Reshaping a nanobody against a SUKH-4 immunity protein

A glutamate sits on a helix near the C terminus of the SUKH-4 immunity protein from Actinomycetes, and the starting nanobody surrounded it with hydroxyl groups from CDR3. The rest of the site mixed hydrophobic helix faces, a proline-containing loop and further acidic residues.

Target sequence: MPTTDAEIDVALARLRSLGEQLPYPGVWLPAARAESTGIVLAEDEGLSRLAVDPATGAVSLLDDDGAEPVNSALAAFVACAEAYLAARAEADALPDDADDELEALGERLAERFRQLDPVSVGDENRFWSVAAEELGYGTT

Starting nanobody: QLQLVESGGGLVQAGGSMRLSCAASRNIFLYWMGWHRQAPGKQRELVAKIGHGRTDYADSVKGRFTISRDNTKNTVYLQMNSLKVEDTAVYYCAAVSLVTYTEYWGQGTQVTVSS

Modelled complex:
């Protein structure tokens, strides 16, 4: 579905408010930046950019070699980001020796991502697939 | 879980060339890939790294070593030219997740440069 400039601005403001606990290591821009490849919301300079296609609403991770799908819609990206942060908070509340519970939490998060947007975890290499797996390791 | 397997090491004469390969068990799109080395009695040091269209090199190898990637094969290469005895080390492939900065390491491959 097409995504308006206003919807993009609202989503970017929300994502900026969620801050550095989001799993993307790049910088969330103070304002969305239109480029030939899409509207850029965040970038890891010299490495990658997160961008939305305003005609479809799809969110992709871009680099010099191409694009990798992240979410089918910008609203779904925001929903996945909120689900990730909730899971992170749950993980932070677990005892240090709760390895099995942490692994199970990562698995539940991946399933939650699939329910929110099947594109988000369409294979093991997708952005949200990696984020859920790594949360289950206890490294974040 | 991401696994990394190095190959291509061995014995080479000074002035010679050698190409190392690092095969990843999955797509490397979300990772900075790199090569590190550890000579006997020394600390491990970064040799080269590559990300999404960007490369960086240690000063000691600039102009002699080239890092590259082939995303269709999930493989990263280190082309080493004009090899010197001081390049002798165990070379490790490394990946750093762009998502969480989790580090993954291969088991290493020995490169020995003889005079």
């Amino acid at each position: 579905m097409p995504t308006t400039d206003a919807e993009i601005d609202v989503a970017l403001a929300r994502l900026r408010s969620l801050g550095e606990q989001l799993p993307y290591p790049g910088v969330w821009l103070p304002a969305a930046r239109a480029e030939s490849t899409g509207i850029v919301l965040a970038e890891d300079e010299g490495l990658s950019r997160l961008a939305v296609d305003p005609a479809t609403g799809a969110v992709s991770l871009l680099d010099d070699d191409g694009a990798e799908p992240v979410n089918s819609a910008l609203a779904a990206f925001v929903a996945c980001a909120e689900a990730y942060l909730a899971a992170r908070a749950e993980a932070d509340a677990l005892p240090d020796d709760a390895d099995d519970e942490l692994e199970a939490l990562g698995e539940r998060l991946a399933e939650r991502f699939r329910q929110l947007d099947p594109v988000s975890v369409g294979d093991e290499n997708r952005f949200w697939s990696v984020a859920a797996e790594e949360l289950g390791y206890g490294t974040t | 879980q991401l696994q990394l397997v190095e190959s291509g090491g061995g014995l080479v004469q000074a002035g010679g060339s050698m190409r190392l390969s690092c095969a990843a068990s999955r797509n490397i799109f979300l990772y900075w890939m790199g090569w590190h080395r550890q000579a006997p009695g020394k600390q491990r040091e970064l040799v080269a790294k590559i990300g999404h269209g960007r490369t960086d090199y240690a000063d000691s190898v600039k102009g002699r070593f080239t890092i590259s990637r082939d995303n269709t094969k999930n493989t990263v290469y280190l082309q080493m030219n004009s090899l010197k005895v001081e390049d002798t080390a165990v070379y490790y492939c490394a990946a750093v997740s762009l998502v969480t900065y989790t580090e993954y390491w291969g088991q290493g491959t020995q490169v020995t440069v003889s005079s």

All structures and binding effects described here were computed, and none was measured. Numbering runs sequentially along each chain, not by an antibody scheme, and the glutamate is target E134. Each variant introduced substitutions into the working design, the best nanobody up to that point.

The first variant was G51A/S97A. In the binder, G51 grazed target L47, and S97 hydrogen-bonded to target E134. The pair was predicted to impair binding. No reliable pose emerged, so blaming the lost hydroxyl or the added methyl at position 51 would be guesswork.

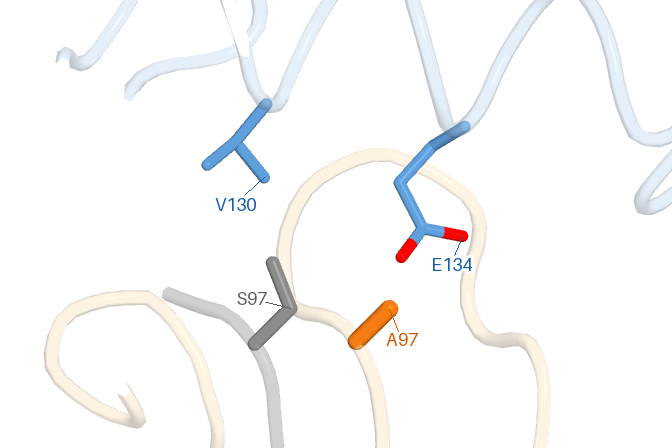
S97A near target V130 and E134, with the old side chain gray, the new one orange and target residues blue. Each close-up shows one of several predicted models, with close polar atoms joined by dashes; the discussion ignores those that don't recur across predictions.

H52G removed a CDR2 histidine that lay against target L47 and D63 and hydrogen-bonded to the latter. Predicted binding hardly changed, and the starting design stayed. Glycine only brushed target P25 and D44, suggesting that the histidine's contacts had brought little net benefit.

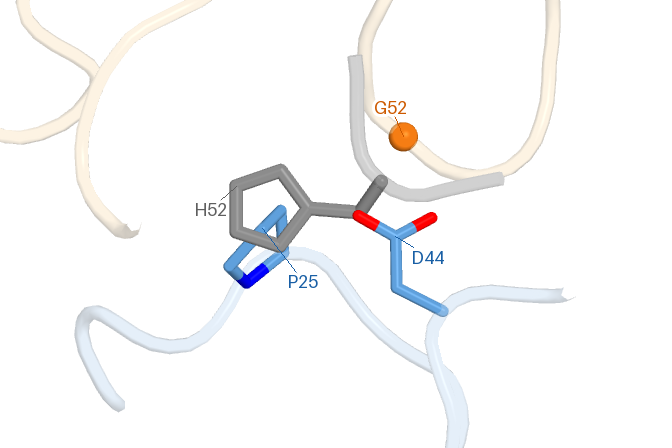
H52G near target P25 and D44, with the old binder laid onto the new pose.

In CDR3, L98S replaced a leucine resting on target P25. It was predicted to improve binding and became the working design. Serine kept that contact and hydrogen-bonded to the backbone of target P23, so a small polar group probably suited this loop better. Binder W32 also reached target P25, and binder N71 bonded to the backbone of target L47.

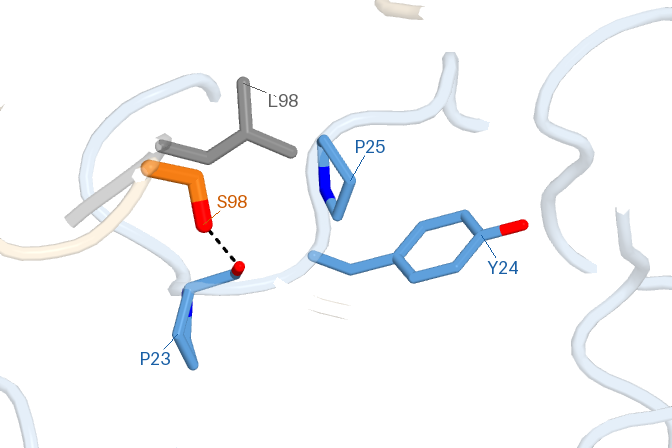
L98S near target P23, Y24 and P25, with the old binder laid onto the new pose.

Next came H52G/R54E/T100S/T102R. Binder H52 now hydrogen-bonded with target P25 and D44, while R54 grazed target E45. T100 lay on target G138, and T102 skimmed the target's tail. Together they were predicted to improve binding, and all were kept. G52 retained a backbone bond to target D44, E54 made no steady contact, S100 bonded to target E134, and R102 lay against target Y137. Arginine's length and affinity for aromatic rings may have contributed to the predicted gain, but no substitution could be credited alone.

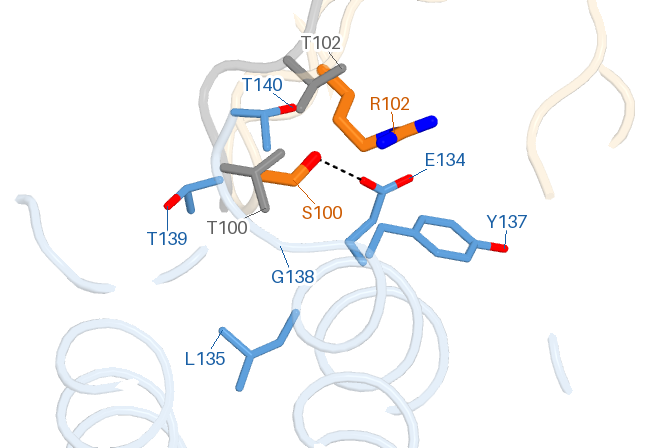
T100S/T102R near target E134, L135 and Y137 through T140.

G52S/G53S altered CDR2 glycines whose backbones hydrogen-bonded to target D44. The variant was predicted to impair binding and was dropped. Neither serine held a steady contact, perhaps because the turn needed backbone angles that glycine adopts more easily.

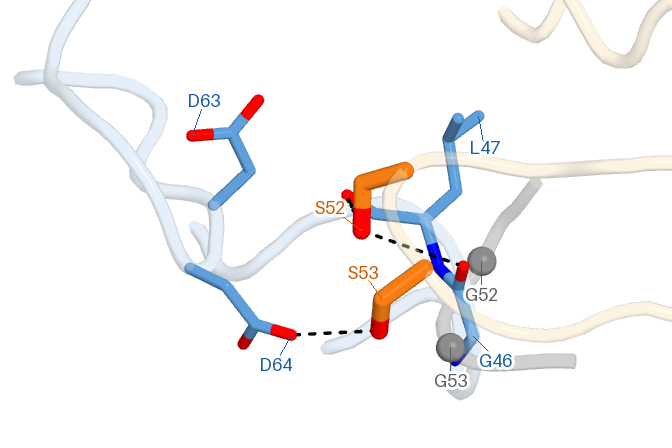
G52S/G53S near target G46, L47, D63 and D64, with the old binder laid onto the new pose.

Y104N replaced a CDR3 tyrosine that both touched and hydrogen-bonded to target E134. It was predicted to leave binding about the same and was not kept. Asparagine had no lasting contact, implying that the tyrosine's interactions were dispensable.

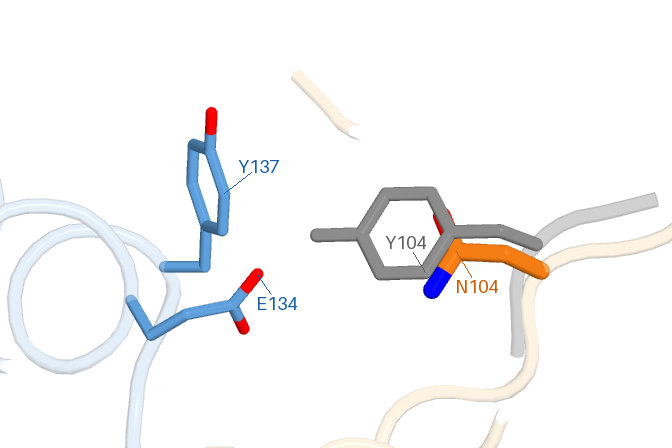
Y104N near target E134 and Y137.

S98L restored leucine where serine touched target P25 and bonded to the backbone of target P23. This reversal was predicted to impair binding, so serine stayed. Leucine still met the P25 ring but could not supply the hydrogen bond. Binder W32, G52 and V99 also lost contacts, suggesting that serine helped neighbouring residues settle.

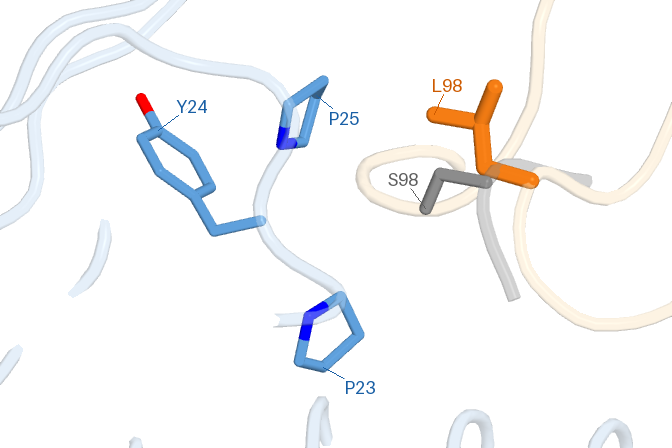
S98L near target P23, Y24 and P25.

G51N/G53Y/R102W/Y104I spanned CDR2 and CDR3. G51 had skimmed target D44 and L47, G53 had bonded to target D44, R102 had rested on target Y137, and Y104 had engaged target E134. The combination was predicted to impair binding severely and was discarded. Its pose was too uncertain to explain why, though crowding at the former glycines was plausible.

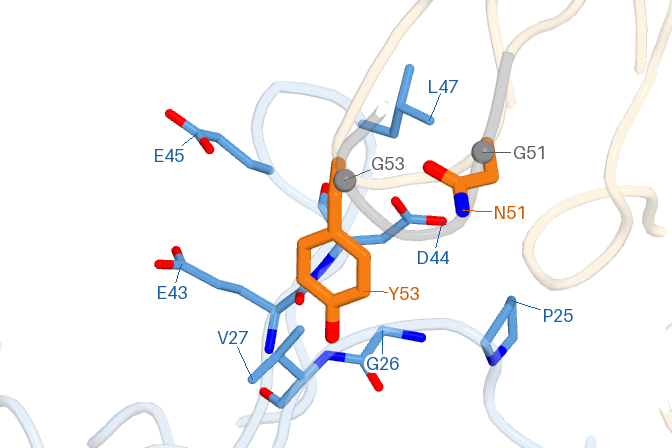
G51N/G53Y near target P25, D44, E45 and L47, with the variant laid onto the earlier design's pose.

R26A shortened a CDR1 arginine that formed a salt bridge with target E133, hydrogen-bonded to target N125 and lay on target V130. Predicted to impair binding greatly, it was rejected. Alanine scarcely reached target N125, and binder V99 lost contact with target A131. The position apparently needed arginine's reach and positive charge.

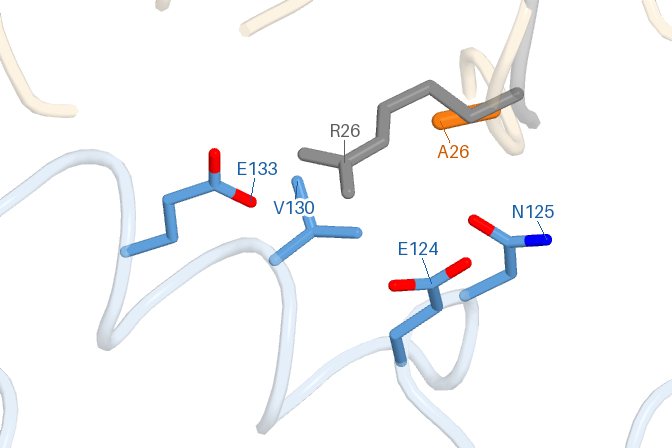
R26A near target E124, N125, V130 and E133.

V99Y/S100Y enlarged the tip of CDR3. V99 had nestled among target P23, Y84, A131, E134 and L135, with its backbone bonded to target R88, while S100 bonded to target E134. The tyrosines were predicted to impair binding and were not retained. Y99 engaged target R88 but gave up the valine's pocket, and Y100 lay on target L135, G138 and T139. Binder S97 also lost its bond to target E134. The pocket may have been too small for tyrosine, although either substitution could have been responsible.

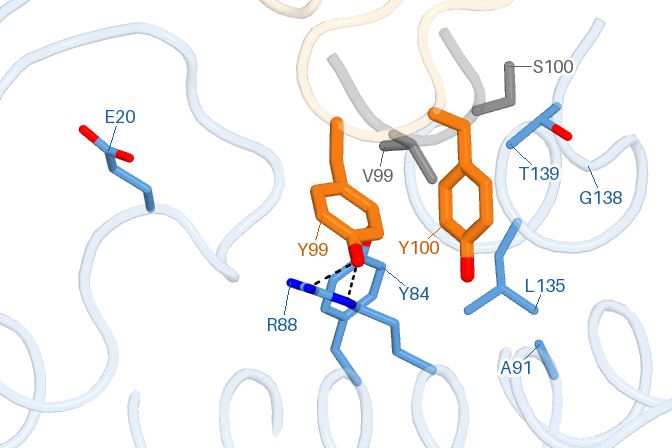
V99Y/S100Y near target Y84, R88, L135, G138 and T139.

In CDR1, F29Y/W32I changed a phenylalanine lying on target S48 and L61 and a tryptophan lying on target P25. This pair was predicted to improve binding and was carried forward. Y29 preserved the ring's contacts, reached target E68 and hydrogen-bonded to target D63, while the smaller I32 still covered target P25. Offering a hydroxyl to an aspartate was a likely benefit, though it was not tested separately.

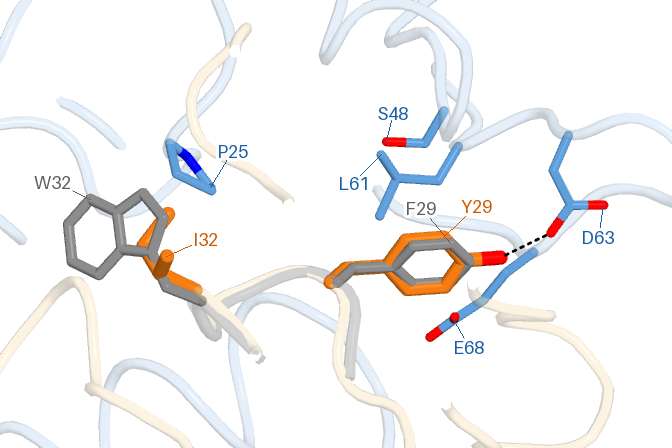
F29Y/W32I near target P25, S48, L61, D63 and E68.

Y104F removed the hydroxyl through which the binder's tyrosine bonded to target E134. Computed binding was essentially unchanged, and tyrosine remained. Phenylalanine sat against target E134 and Y137. As with asparagine, losing the bond seemed cheap, perhaps because the glutamate had other partners.

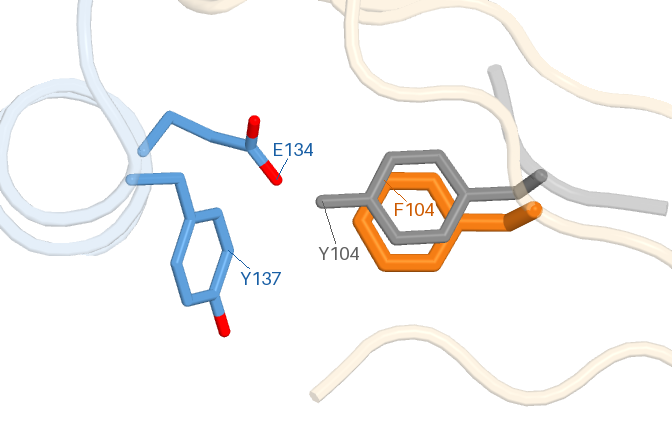
Y104F near target E134 and Y137.

G52H/R102T brought back starting residues where G52 bonded to target D44 and R102 leaned on target Y137. It was predicted to impair binding and was set aside. Histidine kept the backbone bond and engaged target P25, but threonine made no steady contact, and binder Y29 lost its bond to target D63. Since H52G alone had been neutral, losing arginine was the likelier cause, although the surrounding sequence had since changed.

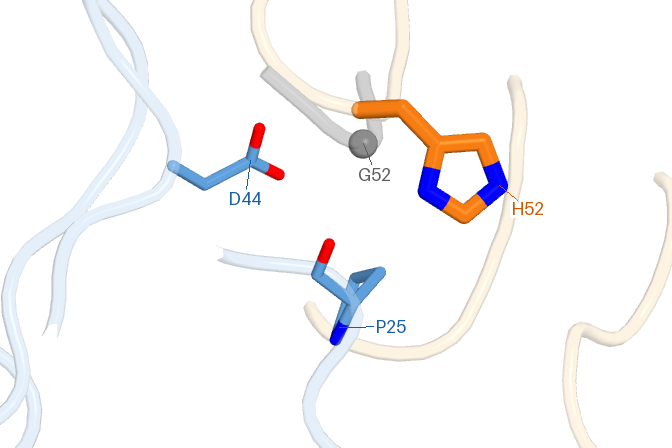
G52H near target P25 and D44.

I28L exchanged a CDR1 residue with no steady target contact for its isomer. The substitution was predicted to improve binding and joined the working design. Leucine did not engage the target either. Binder N71 regained a lapsed bond to the backbone of target L47, but the contacts offered no direct explanation.

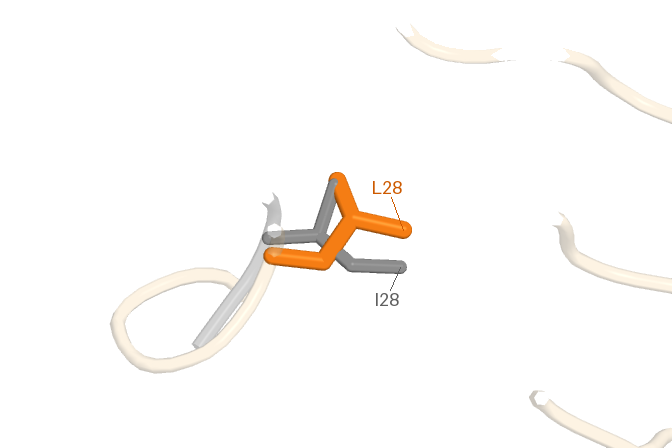
I28L, with no target residue close enough to be drawn.

Y101G removed a CDR3 ring that lay on target T139 and T140. The variant was predicted to improve binding and was adopted. Glycine itself made no lasting contact, but binder R26, S98 and S100 gained bonds to the backbones of target E124, P23 and G138, respectively. S100 released target E134, and binder R69 lost a salt bridge with target D44. A more flexible CDR3 may have fitted the target better overall.

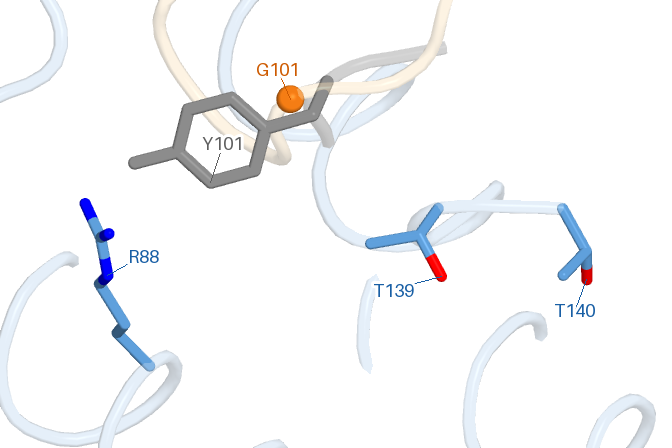
Y101G near target R88, T139 and T140.

R26W put tryptophan in place of the arginine that now bonded to target E124 and N125 and paired with target E133. It was predicted to impair binding sharply, and arginine stayed. Tryptophan found no steady partner, the pose shifted, and binder Q1 left target E133 and Y137. New contacts from binder L2 and N27 did not appear to compensate. Bulk was evidently no replacement for charge and hydrogen bonding.

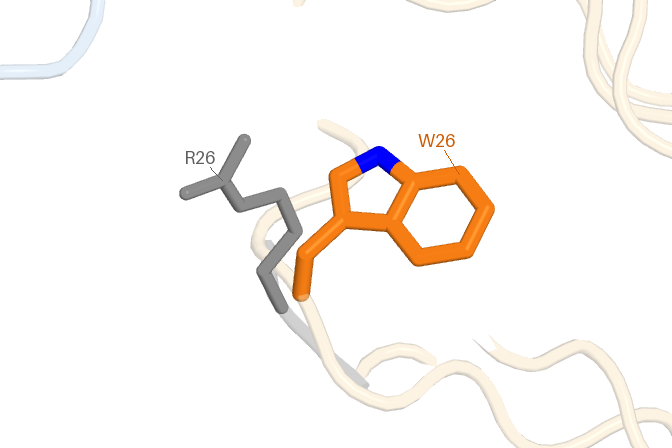
R26W, with the old binder laid onto the new pose and no target residue close enough to be drawn.

The best design overall carried I28L/F29Y/W32I/H52G/R54E/L98S/T100S/Y101G/T102R. It was predicted to bind far better than the starting nanobody, with a confidently modelled interface.

Final nanobody: QLQLVESGGGLVQAGGSMRLSCAASRNLYLYIMGWHRQAPGKQRELVAKIGGGETDYADSVKGRFTISRDNTKNTVYLQMNSLKVEDTAVYYCAAVSSVSGREYWGQGTQVTVSS

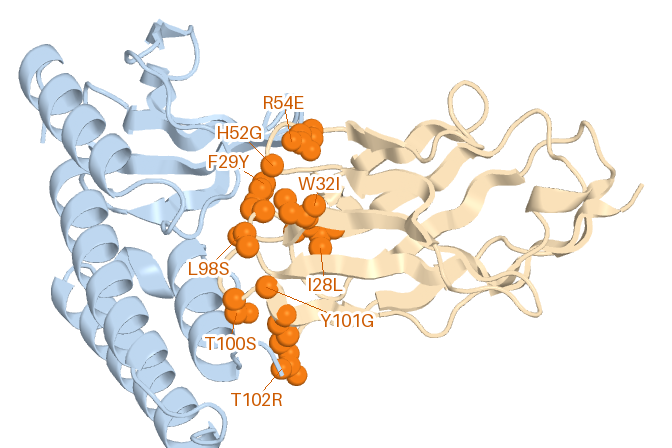
The final complex, with the target pale blue, the binder pale orange and side chains that differ from the start as orange spheres.

For this target, the predictions most clearly favored arginine at binder position 26, facing target E133 and N125, and serine at 98, within reach of the backbone of target P23. With less certainty, because substitutions came in groups, they favored a compact hydrophobic residue at 99 beside target A131 and L135, tyrosine at 29 beside target D63, arginine at 102 against target Y137, and a glycine-rich CDR2 near target D44. Leucine at 28 and glycine at 101 appeared to help indirectly, while position 104 tolerated both asparagine and phenylalanine. The predictions argued against removing the binder's R26, returning leucine to 98, enlarging the CDR2 glycines or placing tyrosines at both 99 and 100.